The target is the cellobiose-specific IIA component of a PTS system from Eubacteriales.

Target sequence: MEMNEMVIFGIISNAGNARGFAYEAIEAAEKSEFEKADALLKEGHEAIGEAHKFQTEMIHAEAQGNHIEFNIILVHAQDHLMTAMSELNMAEKFIKLYRKMEEKCGGSK

Starting nanobody (numbered sequentially, not by an antibody scheme): QVQLVESGGGLVQPGGSLRLSCAASGFISSFARIGWYRQAPGKQRELVARFVSGSTAEYADSVKGRFTISGDNAKNTVYLQMNSLKPEDTAVYYCNASRYDPDGPRTRLHYWGQGTQVTVSS

In silico complex, binder last:
């Protein structure tokens, strides 16, 4: 079992979880469930934190002279991480927008 | 594939304690949520306790202060420490884990264990 494969899986899976939470947070905000949306957004950030722990492990190995083989699967993992972070940031903006819409419409008219 | 195996159930007197274990065949830190549900005879399955993204614990109101969820990443195992047990805690306890498919649509994947019986009676 390759340590690189385990780290790559850890990055991909946790980035996927972060993305999942981000879209669930947007869906909650669409329904004006803003406390739920905030909690889901926080879960998304925590999942990003888990993914970063695996990335940090690779950086420490490289700094110690244990060169990490660069390959397509590692690039794929980085794409998952970067896109999940971007989508999480955008989800925060969508939640702010829905909250502002709720305030302007007064919840009725 | 992901397999979850529960253990630690049994018969215990009211006020007693039990510790349930859920051994996972994969890294528990990879799950979006992992924890415990229970189902009493004739009742719906209900949440007991779970980790959200491996760090935040959520508890049903009926078990707060009596049950504690914990995890051991090195053993890929999640535990439920059940203290001050009551007859109404009698149920089959199931381990559940979920995560998203990173390469597919936003569909949450769910995995269930087969359950372990907890019986609280005099």

The structures and binding effects described here are all computed, and none has been measured.

What does T56N, in the binder's CDR2, do to the starting design?

Prediction: Affinity is essentially unchanged. Thr56 only grazes the target's Glu46, whereas asparagine forms a hydrogen bond with it. That bond brings no evident benefit, and the starting design is kept.

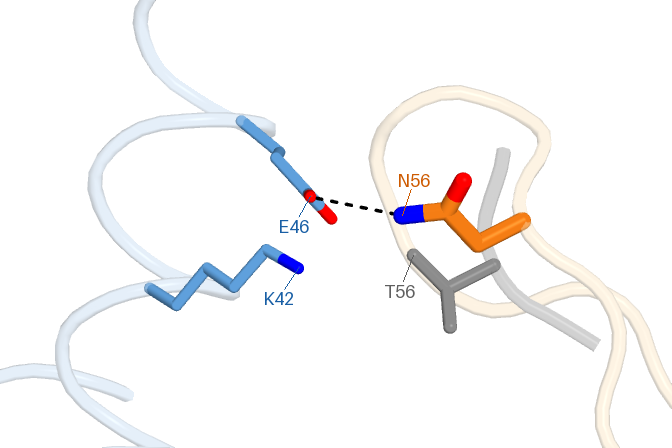
T56N beside the target's Lys42 and Glu46, with the old side chain gray, the new one orange and target residues blue, as in all the close-ups. The close-ups each come from a single predicted structure, whose polar contacts are dashed; some don't hold up in repeat predictions, and the text doesn't count them.

How does the starting design respond to F31N/P102L/R106Y, spread over CDR1 and CDR3?

Prediction: Affinity falls steeply. Originally, Phe31 brushes the target's Asn17, Pro102 rests on Ile12, and Arg106 lies against Tyr23 while forming a salt bridge with Glu27. The variant cannot be placed reliably on the target. Losing proline's rigidity or arginine's charge might matter, but the effects cannot be separated.

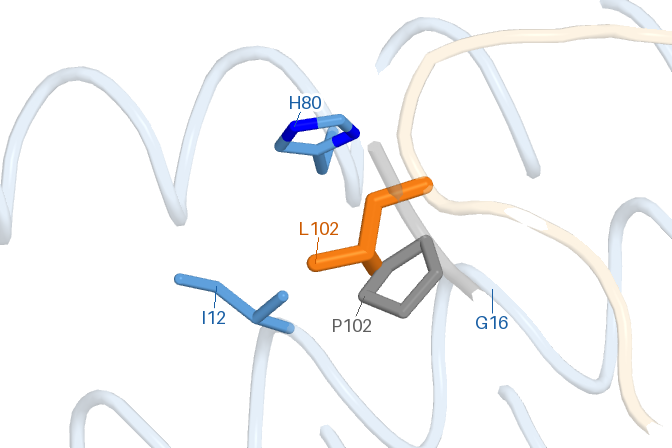
P102L with the target's Ile12, Gly16 and His80.

What happens when CDR1 receives F27Q/S30Y/A32F?

Prediction: This is a poorer predicted binder. In the starting design, Phe27 and Ser30 contact the target's Phe9, the Ser30 backbone hydrogen-bonds to Asn17, and Ala32 sits against Asn17 and Phe21. No dependable binding mode emerges for the variant. Phenylalanine may crowd the space alanine occupies, though any of the mutations could be responsible.

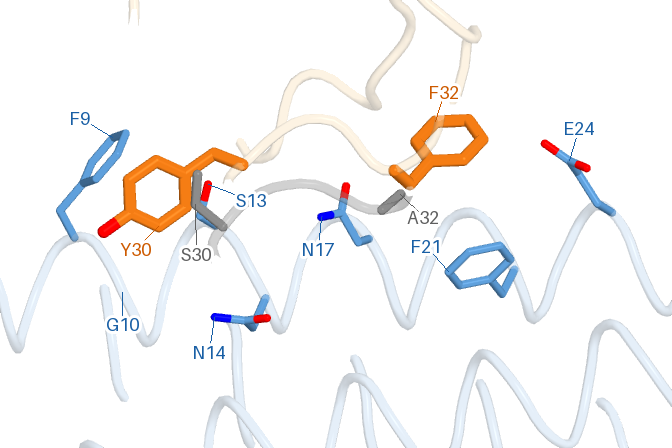
S30Y and A32F among target residues including Phe9, Asn17 and Phe21.

How does S29M, also in CDR1, compare with the starting design?

Prediction: Affinity holds about level. Ser29 lightly touches the target's Asn14 and Phe54, while methionine finds no lasting partner. The binder shifts, bringing its Ile28 against the target's Met6 and its Phe31 against Met6 and Phe9. In exchange, Ser30 loses its bond to Asn17, and Ala32 leaves Asn17 and Phe21. The changes appear to cancel, and the mutation is not retained.

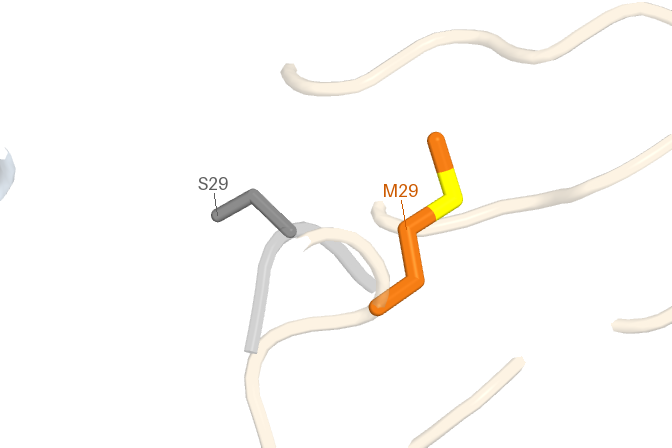
S29M, with the old binder laid onto the new pose and no target residue near enough to draw.

What is the effect of S30G/A32L/R106F?

Prediction: The variant comes out far behind, with no trustworthy placement. The mutations alter the binder residues that meet the target's Phe9 and Asn17 (Ser30), Asn17 and Phe21 (Ala32), and Tyr23 and Glu27 (Arg106). Glycine may loosen CDR1 and leucine may be too bulky, but neither is tested alone.

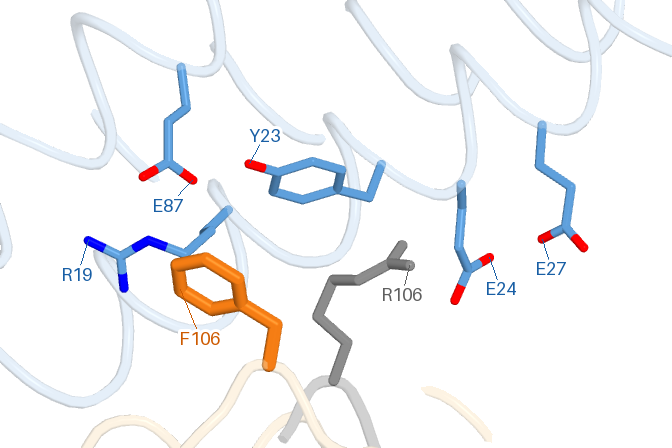
R106F near target residues including Tyr23, Glu24 and Glu27.

What does Y100L do in CDR3?

Prediction: Affinity decreases sharply. Tyr100 lies over the target's Asn17 and Gly20, hydrogen-bonding to Asn17 through its backbone and to Glu24 through its side chain. With leucine, the model finds no convincing complex. This single mutation suggests that the flat ring, its hydroxyl or both are important, since glycine leaves an open patch of helix for a ring to cover.

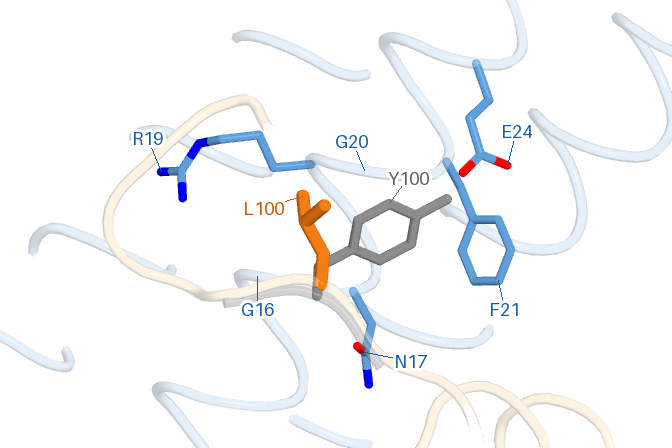
Y100L with surrounding target residues including Asn17, Gly20 and Glu24.

How does the starting design fare with S29F?

Prediction: Affinity is lower. Ser29 makes only glancing contact with the target's Asn14 and Phe54, yet phenylalanine leaves the binding mode uncertain. Methionine is tolerated here, so the difficulty may be the rigid ring rather than size alone.

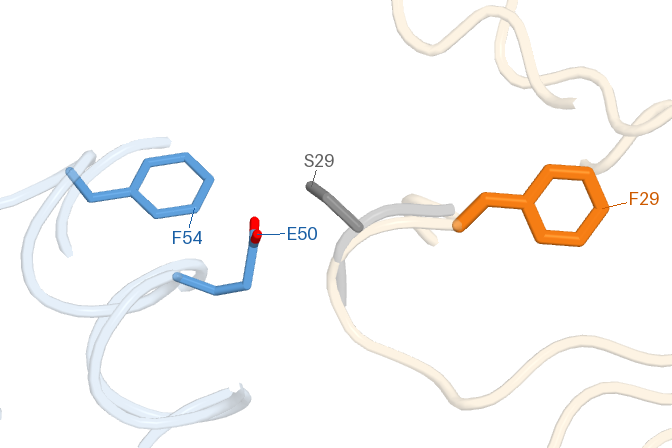
S29F laid onto the earlier design's pose, near the target's Glu50 and Phe54.

What follows from T56R in CDR2?

Prediction: Affinity rises. Where threonine hardly reaches the target's Glu46, arginine lies along it and forms a salt bridge, despite the positive charge of the target's Lys42 nearby. The binder's Ser29 also settles against the target's Phe54. Since asparagine's neutral hydrogen bond makes no difference, charge and reach probably explain the gain. This becomes the best design so far.

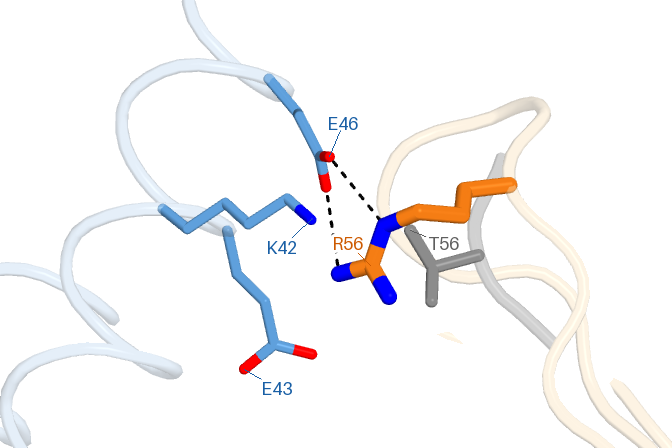
T56R with the target's Lys42, Glu43 and Glu46.

With Arg56 in place, what does S29K/F31R/D103N do?

Prediction: Affinity drops a long way. In the best design so far, Ser29 touches the target's Phe54 and bonds to Asn14 through its backbone, Phe31 skims Asn17, and Asp103 hydrogen-bonds to His80. The variant has no reliable pose. Phe31 is also replaced in an earlier heavy loss and might support CDR1, but it is never changed alone.

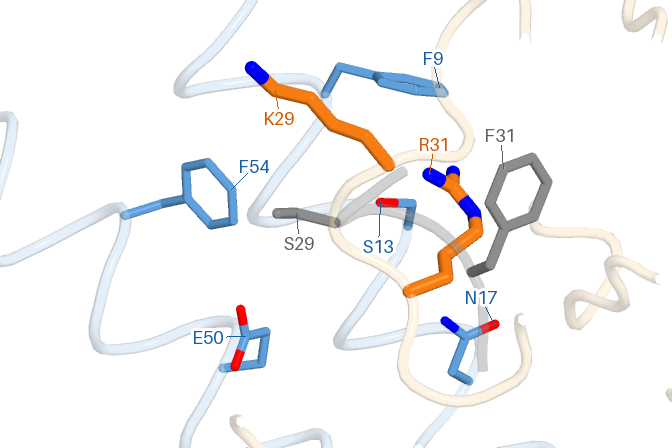
S29K and F31R laid onto the earlier design's pose, near target residues including Asn17, Glu50 and Phe54.

How does R99I/P102Y/R106G, all within CDR3, compare with the best design so far?

Prediction: It is a much poorer predicted binder. Arg99 grazes the target's Phe9 and Asn17, and isoleucine retains only the slight Asn17 contact. Tyr102 meets Ile12 as proline does. Gly106 gives up arginine's contact with Tyr23, and the binder's Ser29 comes away from the target's Phe54. These modest changes do not fully explain so large a loss, which may involve a more flexible CDR3.

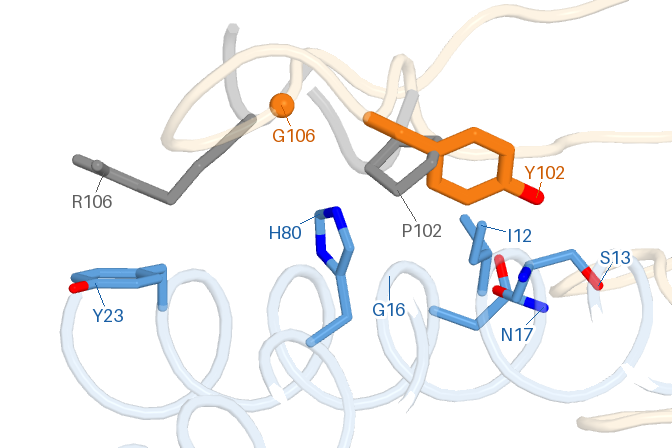
P102Y and R106G with target residues including Ile12 and Tyr23.

What about R106S on its own?

Prediction: Affinity is much the same. In the best design so far, Arg106 contacts the target's Tyr23 without the starting salt bridge to Glu27. Serine keeps the Tyr23 contact, and the backbone of the binder's Pro102 gains a hydrogen bond to Arg19. Arginine therefore seems dispensable here, although the mutation is not carried forward.

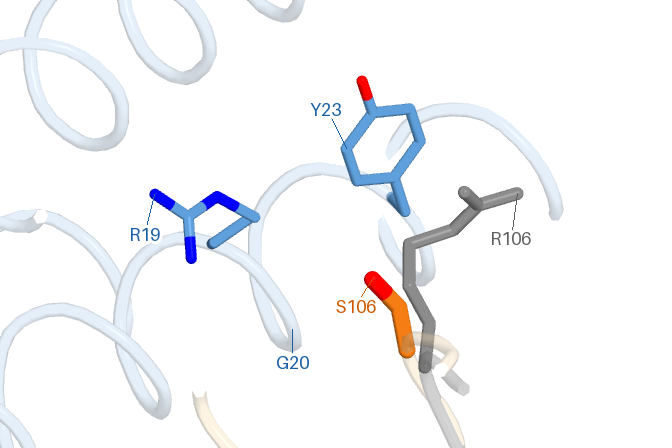
R106S beside the target's Arg19, Gly20 and Tyr23.

What does F27Y change in CDR1?

Prediction: Affinity shows no clear change. The binder's Phe27 nestles among the target's Met6, Phe9 and Phe54. Tyrosine keeps Met6 and Phe9, loses Phe54 and makes no hydrogen bond with its hydroxyl. Either ring appears to suit this hydrophobic patch, and Phe27 stays.

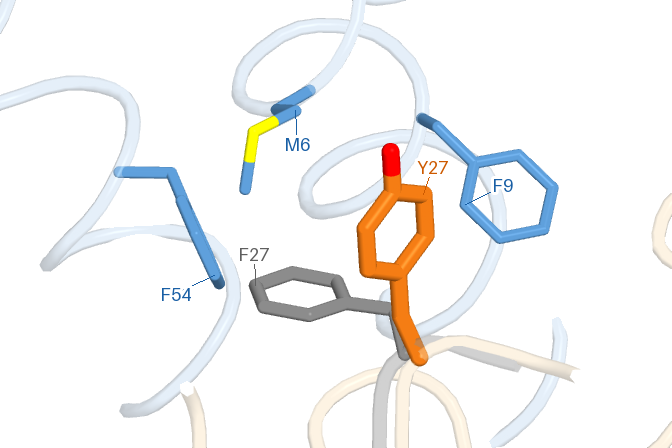
F27Y with the target's Met6, Phe9 and Phe54.

How does S53N in CDR2 affect the best design so far?

Prediction: The two designs come out about even. Ser53 hydrogen-bonds to the backbone of the target's Glu43 and touches Glu46. Asparagine preserves both, adding a hydrogen bond to Glu46 and contact with Ala47. The new bond may merely replace one made with water, and serine is kept.

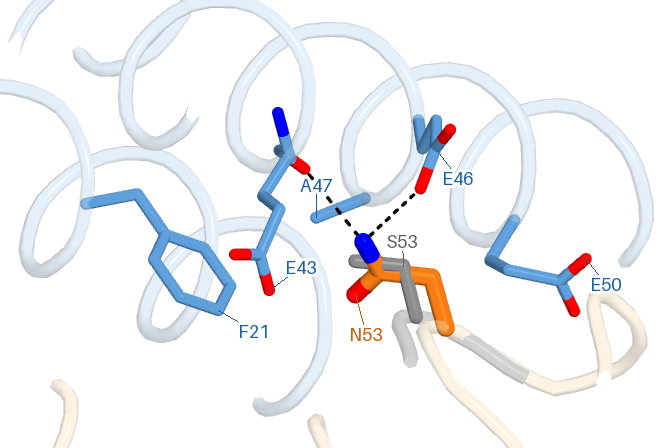
S53N among target residues including Glu43, Glu46 and Ala47.

What is the result of G54D, one position along?

Prediction: Affinity falls. The binder's Gly54 sits just within reach of the target's Glu50. Aspartate forms a salt bridge with the target's Lys53 but brings its negative charge close to Glu50. The binder's Arg33 gains contact with Phe21, while Phe27 and Ser29 lose the target's Phe54 and Val52 loses Glu43. Repulsion, or the loss of glycine's backbone freedom, plausibly outweighs the salt bridge.

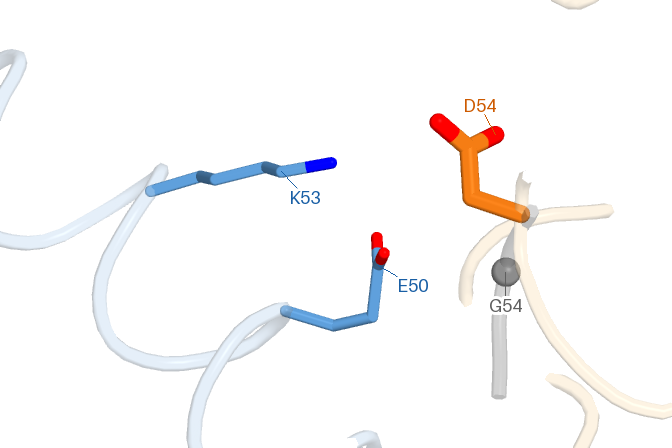
G54D with the target's Glu50 and Lys53.

How does S30G/A32E/Y100H fare?

Prediction: Affinity is far lower, and the variant cannot be positioned with confidence. Ser30, Ala32 and Tyr100 all meet the target's Asn17, with Tyr100 also covering Gly20, Phe21 and Glu24. Histidine may be too short to stand in for tyrosine, and glutamate adds charge beside an aromatic ring. This fits the Y100L result without isolating a cause.

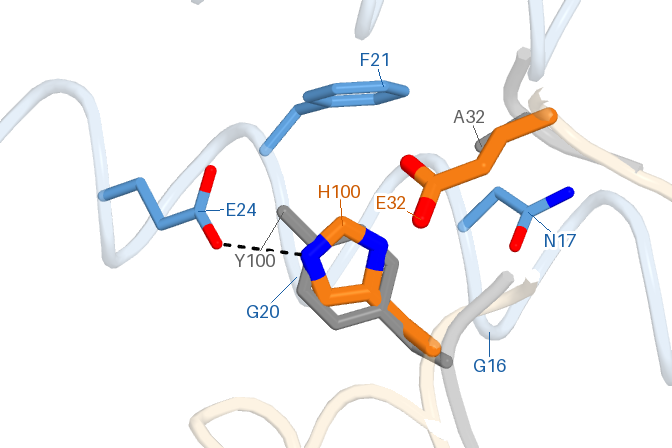
Y100H and A32E near target residues including Asn17, Phe21 and Glu24.

What does D103S do in CDR3?

Prediction: Affinity hardly moves. Asp103 hydrogen-bonds to the target's His80, whereas serine makes no persistent contact. That bond seems to contribute little, and the best design so far keeps Asp103.

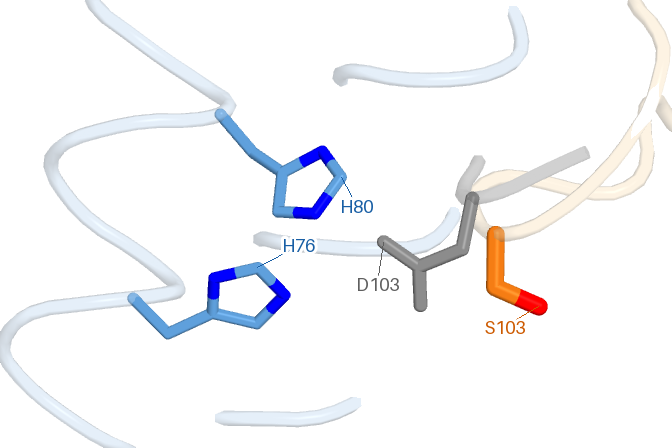
D103S near the target's His76 and His80.

What happens with V52T in CDR2?

Prediction: Affinity increases. Val52 rests against the target's Glu43, while the similarly shaped threonine hydrogen-bonds to Glu46 instead. The binder's Tyr100 loses its packing against Glu24 but keeps the hydrogen bond. A hydroxyl probably suits this acidic surface better than a methyl group does. Thr52 joins Arg56 in the best design so far.

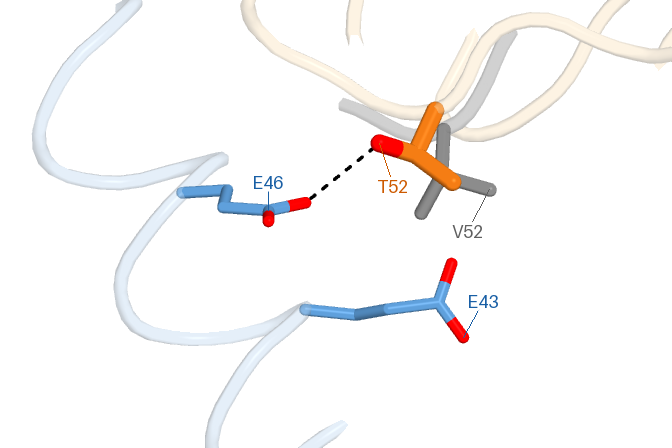
V52T with the target's Glu43 and Glu46.

With Thr52 and Arg56 present, what does S29R/S30Y/R106N do?

Prediction: The variant comes out ahead and is kept. Arg29 retains serine's contacts with the target's Asn14 and Phe54 and adds salt bridges to Glu50 and Glu57. Tyr30 preserves the Phe9 contact and the backbone bond to Asn17, spreads over Gly10 and Ser13, and hydrogen-bonds to the Met6 backbone. Asn106 touches Tyr23 as arginine does. Elsewhere, the binder's Tyr100 again lies against Glu24, and its Phe27 leaves Phe9.

The new CDR1 contacts are a plausible source of the gain, but no mutation is isolated. S30Y also appears in an earlier losing variant, so its effect may depend on the accompanying changes.

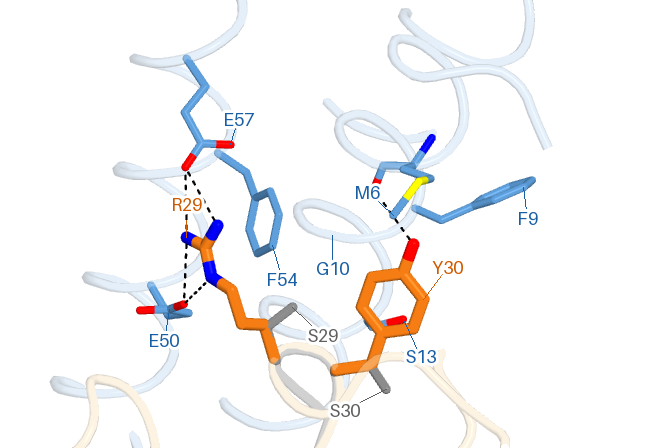
S30Y and S29R with target residues including Met6, Phe9, Glu50, Phe54 and Glu57.

The best design overall carries S29R/S30Y/V52T/T56R/R106N. Its predicted affinity is much higher than the starting design's, and its interface is modelled with confidence.

Final sequence: QVQLVESGGGLVQPGGSLRLSCAASGFIRYFARIGWYRQAPGKQRELVARFTSGSRAEYADSVKGRFTISGDNAKNTVYLQMNSLKPEDTAVYYCNASRYDPDGPNTRLHYWGQGTQVTVSS

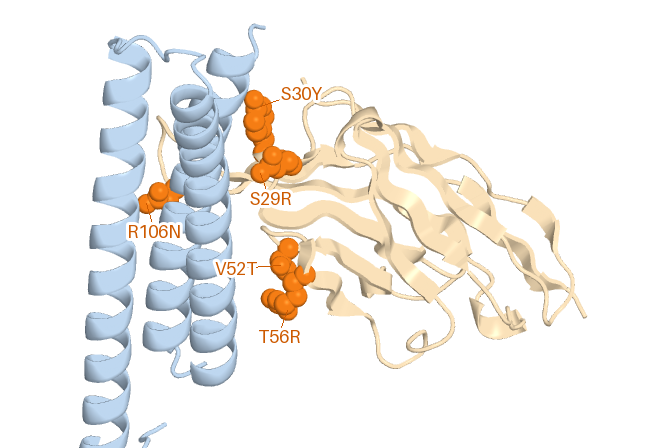
The whole final complex, with the target pale blue, the binder pale orange and side chains that differ from the start as orange spheres.

The predictions favor a binder that covers the target's helices with aromatic rings and meets its glutamates with positive charges or well-placed hydroxyls. Tyr100 has the clearest support, lying across the target's Asn17, Gly20 and Phe21 and bonding to Glu24. In CDR1, they favor an aromatic residue at 27 near Met6 and, as a set with Asn106, Arg29 toward Glu50 and Glu57 and Tyr30 over Phe9 and Gly10. In CDR2, Thr52 and Arg56 each raise predicted affinity, and both engage Glu46. The binder's Arg33 and Arg108 pair with Glu43 and Glu24, though neither is tested by mutation.

Binder positions 53, 103 and 106 tolerate other small polar residues, and an extra hydrogen bond does not by itself promise a gain. The predictions argue against leucine at 100, phenylalanine at 29 and aspartate at 54. Phe31, the small Ala32 and Pro102 are best left in place, with the caveat that they are replaced only in combinations, all of which lower predicted affinity.